A phenylalanine lay among the charged side chains of a helix on the target, an SgcJ/EcaC family oxidoreductase from Pseudomonadota. That helix and a neighboring strand formed the site for a nanobody, which was varied one candidate at a time, each compared with the parent, the best design so far. All complexes were computer models, so every binding outcome is a prediction and not a measurement.

Target: MWTTSFMAVAAISCSIGCSQITLLDSASSFHDESAIERVIFEMTDGFNSHDAEAATRMYTEDADFVSVRGDVAKGRADIKKVLAAILSTRARNATLETRGVAIRFIRPDVALAHVTNELSGLVNAEGQALPAQRELSLRVFVRESGVWRVAAFQNTRTKPFEASSKSQGAAAP

Starting nanobody, numbered sequentially rather than by an antibody scheme: QVQLVESGGGLVQVGGSLRLSCVVSGSISRLYILGWYRQAPGKRREMVADIFSSGRTDYAGSVKGRFTISRDNAKKTSYLQMNNVKPEDTGVYYCRLLQSFSYWGQGTQVTVSS

A model of the two together, with the target as the first chain:
Amino acid sequence: MWTTSFMAVAAISCSIGCSQITLLDSASSFHDESAIERVIFEMTDGFNSHDAEAATRMYTEDADFVSVRGDVAKGRADIKKVLAAILSTRARNATLETRGVAIRFIRPDVALAHVTNELSGLVNAEGQALPAQRELSLRVFVRESGVWRVAAFQNTRTKPFEASSKSQGAAAP
Amino acid sequence: QVQLVESGGGLVQVGGSLRLSCVVSGSISRLYILGWYRQAPGKRREMVADIFSSGRTDYAGSVKGRFTISRDNAKKTSYLQMNNVKPEDTGVYYCRLLQSFSYWGQGTQVTVSS
């Protein structure tokens, strides 16, 4: 709730600079949170369109990426290559649904987001469809020249690891 | 089969007002982010306003304070109220539904006459 702007204004008996800083911080956080959330859904849209460029253009040039299987890439260009490979293989029939987004600013220009996705349509090595799986990713956002970009992405499957992987498929990126 | 249909575009005088509507139809139960984008001749399509299912809104700086986005979930409709329009507001306005996929309307022309 952004009503802290009202409280900050009301607490105002303090200096004008104090009030202005509080109002500016609140307005900036609200706009920034919306921008970050939009980027997250743009990433989901890009994945579901099976368009690796659309799914990765929001990364910083030197971003870090780790998929749920441990695929590692550094830099936007390499992340695009890894994602394109995933989308053409185990995720060729896959669809993400973003179920939850939790954003926390650790600096005015740095934010963490925990994103819960449901992933369906994965295939195993034999090409058989796998059950839908729930994923939780941590994404690090930075603001560069007024634009929020993903500086790091790390995905996790929220299902317990099984020692045998016979009929169990790989989790999504 | 999700479809988005814009209406309400047309000619409007500088300083005037215009209200755009976008109706979402088809087999979709959740409308997460409804938005309006615009494309002026020779420019890229740009975000104008978004409204989230929570009611939270976000605006492009060039329209903040002049345009208001709203939604009616029962009617599966978003609205863009455009007040105090300027010549630079001229363009084709597209509604968008963003959640797992993007769905776009075909667009409606808004022309601001000086």

## Candidate 1: D50->E

The nanobody's D50, in CDR2, formed a salt bridge with target R38. Lengthening it to glutamate was predicted to be severely damaging, and no reliable pose emerged. Because the charge was unchanged, the bridge probably depended on aspartate's shorter reach.

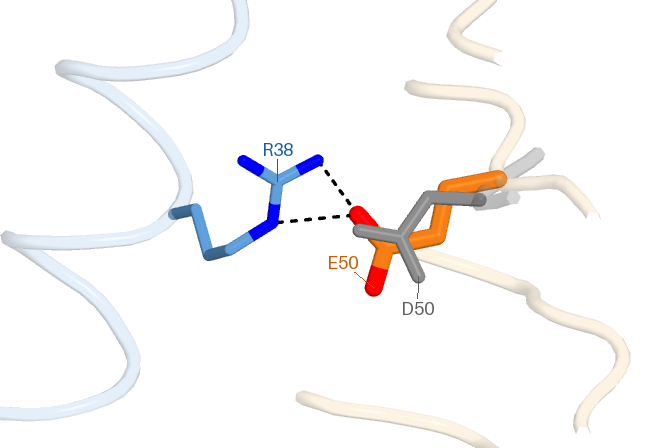
D50->E beside target R38, with the old side chain gray, the new one orange and target residues blue. The close-ups each come from a single predicted structure, whose polar contacts are dashed; the discussion ignores those that don't recur across predictions.

## Candidate 2: I33->P

I33, in CDR1, rested against the target's phenylalanine, F41. With proline there, predicted affinity decreased sharply and the complex could not be modeled with confidence. Proline may have both removed useful hydrophobic surface and distorted the backbone.

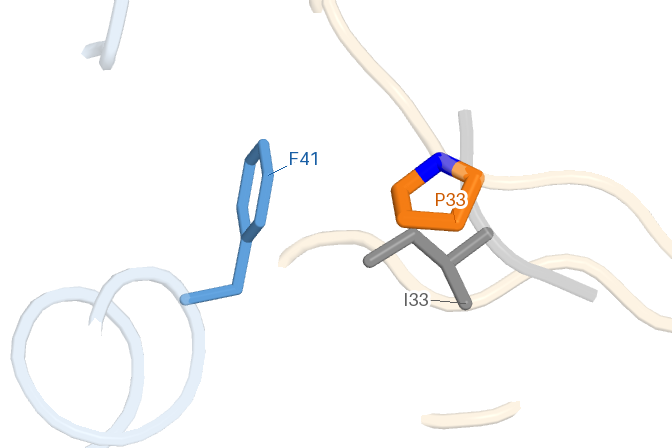
I33->P beside target F41.

## Candidate 3: R56->N

In CDR2, R56 lay against target F30, hydrogen-bonded to S34 and formed a salt bridge with E37. Asparagine was predicted to strengthen binding greatly, and this candidate became the parent. N56 kept the bond to target S34 and added one to the F30 backbone, while the nanobody's I33 and F52 settled against target R38. Closer seating on the helix may have outweighed the lost bridge.

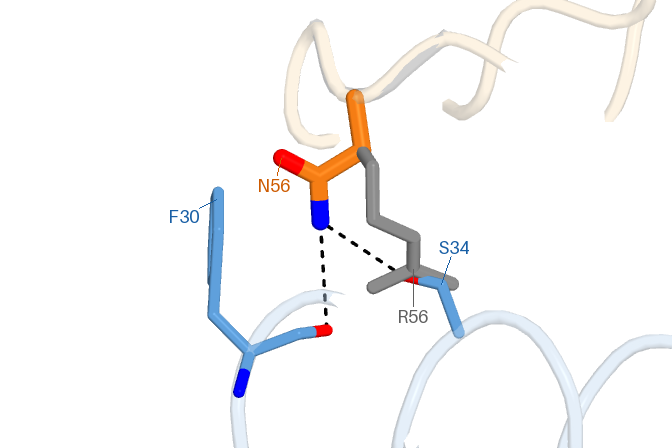
R56->N with target F30 and S34, the old binder laid onto the new pose.

## Candidate 4: D58->Y

D58, also in CDR2, leaned on target R38 and paired with its charge. The tyrosine variant scored far below the parent, without a dependable pose. A bulky neutral ring could not replace the salt bridge and may have crowded the helix.

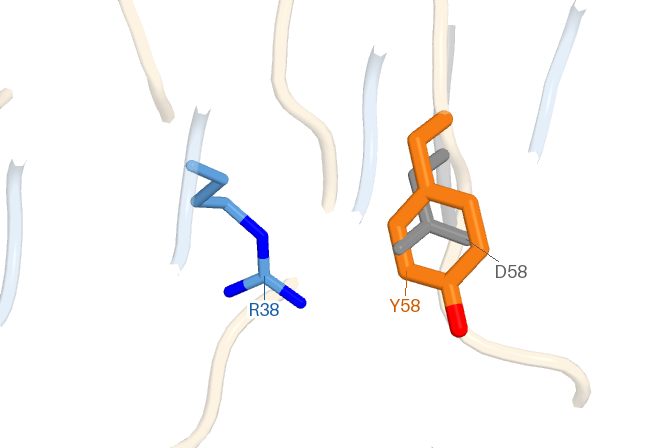
D58->Y beside target R38.

## Candidate 5: S100->N

S100, in CDR3, hydrogen-bonded through its backbone to target N48, and also bonded to E97 and the T98 backbone. Asparagine was predicted to weaken binding. It kept the bonds to target N48 and T98 and touched T44, but met E97 without a hydrogen bond, suggesting that the small hydroxyl fitted better.

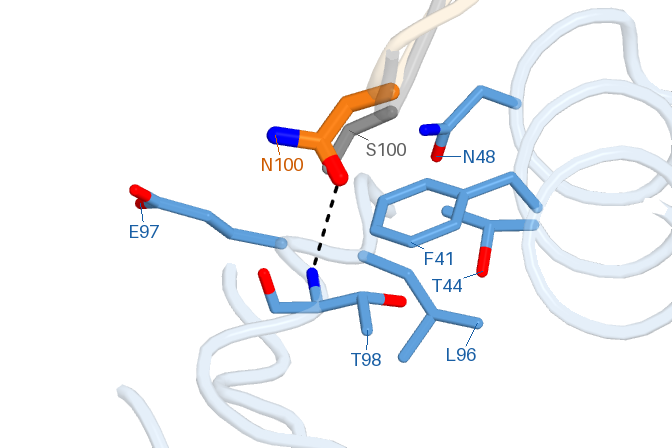
S100->N among target F41, T44, N48, E97 and T98.

## Candidate 6: R30->S and N56->S

The nanobody's R30, in CDR1, had no stable contact, while N56 bonded to target S34 and the F30 backbone. Serine at both positions was predicted to be tolerated, with no real gain, so the parent stayed. S30 remained free, and S56 merely rested on target F30. New packing of the nanobody's L31 against target F41, T98 and R99 may have offset the lost bonds.

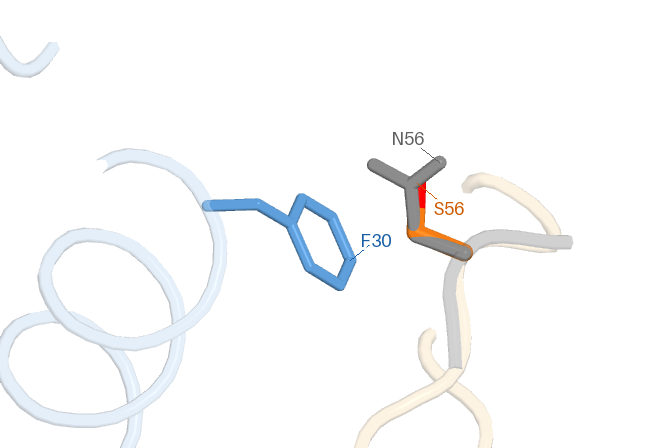
N56->S beside target F30, the old binder laid onto the new pose.

## Candidate 7: Y32->E and F101->R

Y32, in CDR1, hydrogen-bonded to target E37 and lay against E37 and F41; F101, in CDR3, covered target N48 and T95. Predicted affinity increased, and both substitutions were carried forward. E32 kept only the contact with target F41, and R101 just grazed D45, N48 and T95. A positive charge near target D45 might have helped, but these sparse contacts did not explain the gain.

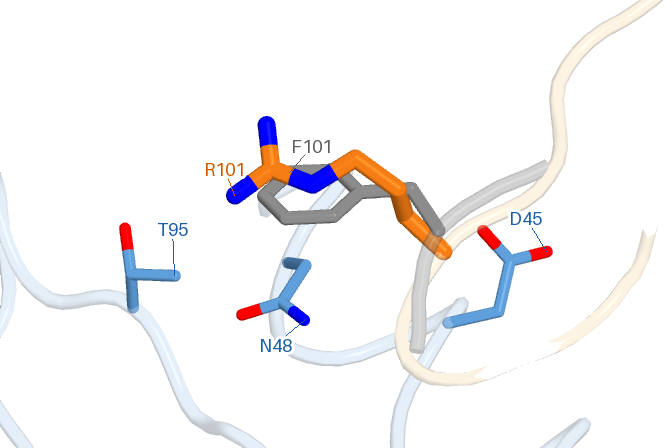
F101->R near target D45, N48 and T95.

## Candidate 8: F52->N and R101->F

F52, in CDR2, lay across target S34 and R38, and R101 brushed target D45, N48 and T95. Together the substitutions were predicted to be highly damaging. N52 bonded to target E37 and F101 regained its earlier packing, but the nanobody's S100 lost hydrogen bonds to target D45 and E97. CDR3 may have loosened, though neither substitution could be blamed alone.

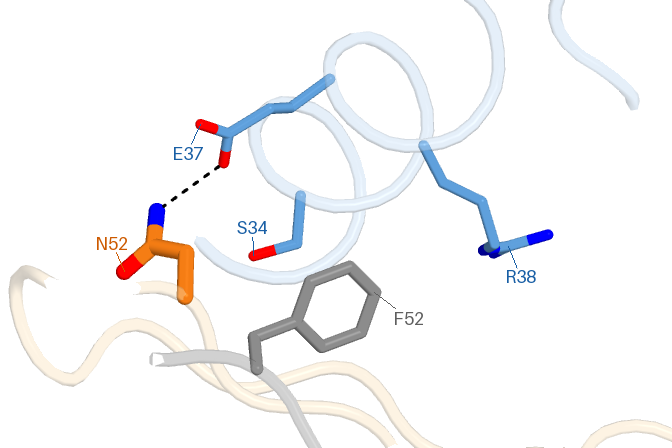
F52->N with target S34, E37 and R38.

## Candidate 9: N56->R and S100->N

N56 touched target F30 and bonded to S34, while S100 linked target D45, N48, E97 and T98. This candidate scored far below the parent and gave no trustworthy pose. Each of the incoming residues had fared worse in an earlier comparison, so their costs may have combined.

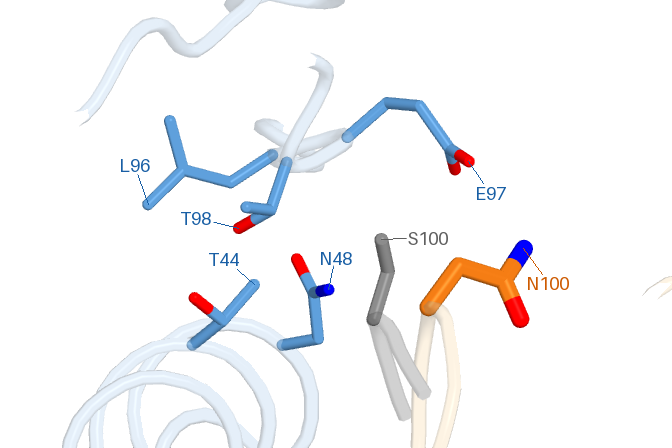
S100->N near target T44, N48, E97 and T98, the variant laid onto the earlier design's pose.

## Candidate 10: F52->D and S102->G

F52 rested on target S34 and R38; S102, in CDR3, held target D45 through both backbone and side chain. Predicted affinity fell steeply, and the pose was uncertain. Aspartate could have been repelled by target E37, and glycine removed a hydroxyl while making the loop more flexible.

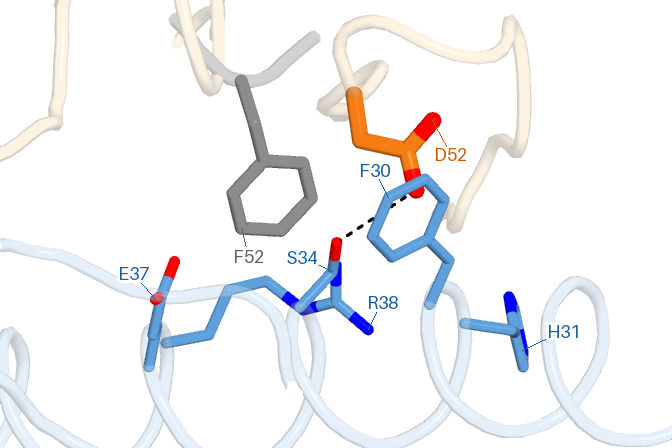
F52->D among target F30, H31, S34, E37 and R38.

## Candidate 11: D58->T and S100->H

D58 formed its salt bridge with target R38, and S100 bonded to target D45, N48, E97 and T98. The pair was predicted to weaken binding greatly. T58 hardly reached target H31, and H100 kept the bonds to target N48 and T98 but not those to D45 and E97. As before, losing the acid at 58 and enlarging residue 100 were both plausible causes.

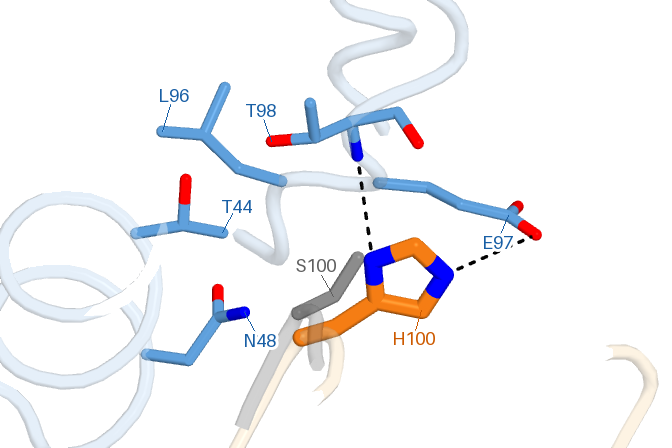
S100->H among target T44, N48, E97 and T98.

## Candidate 12: E32->Y, F52->N and N56->R

E32 lay on target F41, F52 on target S34 and R38, and N56 against target F30 and S34. The combination was predicted to be advantageous and became the parent. Y32 only skimmed target F41, but N52 hydrogen-bonded to target E37, and R56 formed salt bridges with target E33 and E37 while bonding to S34. The nanobody's L31 also gained contact with target F41 and R99. Since N52 and R56 had each appeared in poorer candidates, they may have worked as a pair, the smaller residue making room for arginine.

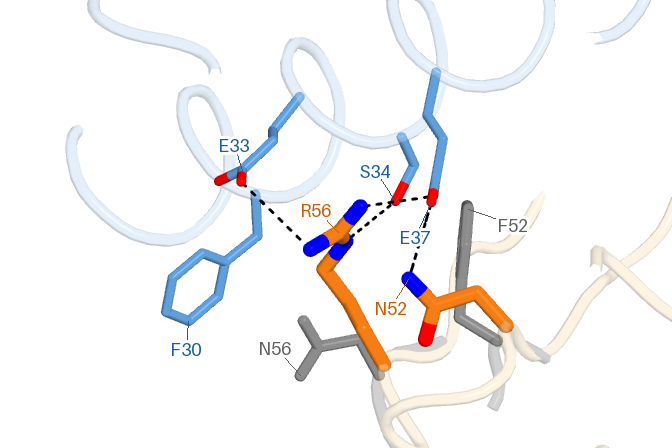
N56->R and F52->N with target F30, E33, S34 and E37, the old binder laid onto the new pose.

## Candidate 13: S29->Q, Y59->L and L98->R

S29 in CDR1 and Y59 in CDR2 lightly touched target E97 and H31, respectively, while L98 in CDR3 packed against target F41. The change was predicted to be very damaging, and no convincing complex formed in the model. Putting a charge against target F41 was the likeliest cause, although it was not tested separately.

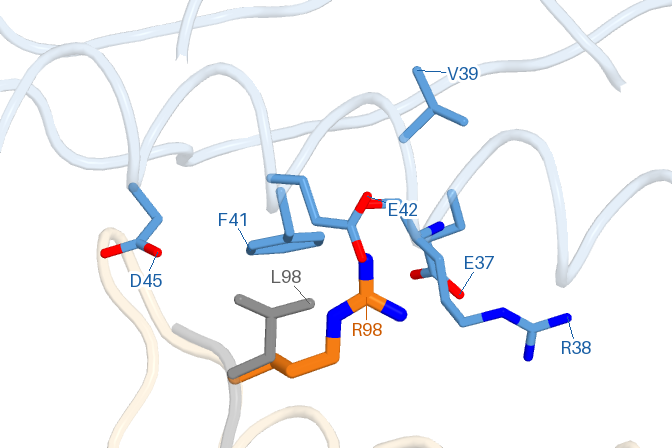
L98->R near target R38, F41, E42 and D45, the variant laid onto the earlier design's pose.

## Candidate 14: R56->Y

R56 bridged target E33 and E37 and bonded to S34. With tyrosine, predicted affinity decreased greatly. The ring lay on target F30 and E33 but made none of those polar interactions, and the nanobody's R101 lost target S49. Regained CDR3 contacts with target D45 apparently could not compensate.

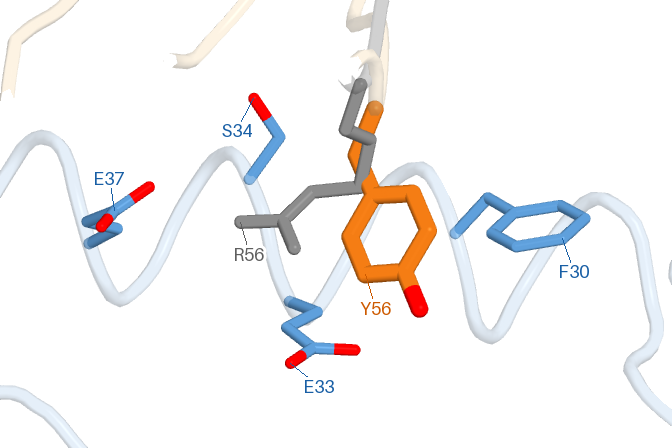
R56->Y with target F30, E33, S34 and E37.

## Candidate 15: S29->D

S29 sat at the rim, scarcely meeting target E97. The aspartate variant scored about level with the parent and was not kept. D29 brought a like charge close to target E97, but solvent exposure or added packing by the nanobody's L31 and L98 may have softened the repulsion.

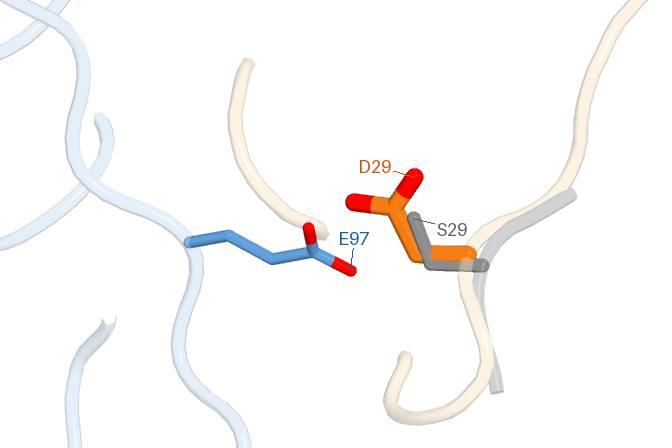
S29->D beside target E97.

## Candidate 16: S29->P, N52->F and R56->S

S29 was marginally in contact with target E97, N52 bonded to target E37, and R56 engaged target E33, S34 and E37. This candidate scored far below the parent, with no credible pose. Removing both partners of target E37 could have been responsible, but serine had been tolerated beside F52 earlier, so proline in CDR1 was also suspect.

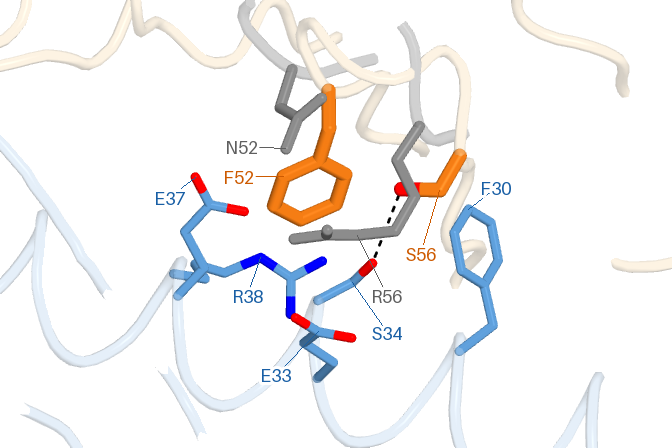
R56->S and N52->F among target F30, E33, S34, E37 and R38.

## What the predictions favored

Candidate 12 was the best design overall, with a confidently modeled interface and predicted binding far stronger than at the start. After its reversions, it differed from the starting nanobody only by F52->N and F101->R.

Final nanobody: QVQLVESGGGLVQVGGSLRLSCVVSGSISRLYILGWYRQAPGKRREMVADINSSGRTDYAGSVKGRFTISRDNAKKTSYLQMNNVKPEDTGVYYCRLLQSRSYWGQGTQVTVSS

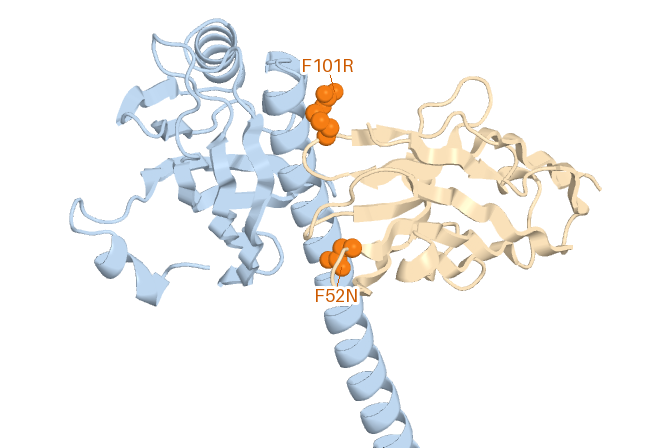
The final complex, with the target pale blue, the binder pale orange and side chains that differ from the start shown as orange spheres.

The predictions favored hydrophobic cover for target F41, supplied by the nanobody's L31, I33 and L98, and short acids at nanobody positions 50 and 58 for target R38. The target's acidic helix residues were met by arginines: nanobody R56 paired with E33 and E37, R96 with E42, and R101 with D45. Positions 52 and 56 were best chosen together, with asparagine at 56 suiting F52 and arginine suiting N52. In CDR3, a small serine at 100 was preferred, and the backbone of S100 and S102 bonded to target N48 and D45.

The predictions argued against lengthening D50, removing the charge at 58, proline at 33, tyrosine at 56 and larger residues at 100. Less certainly, because other substitutions accompanied them, they disfavored an acid at 52, a charge at 98 and glycine at 102.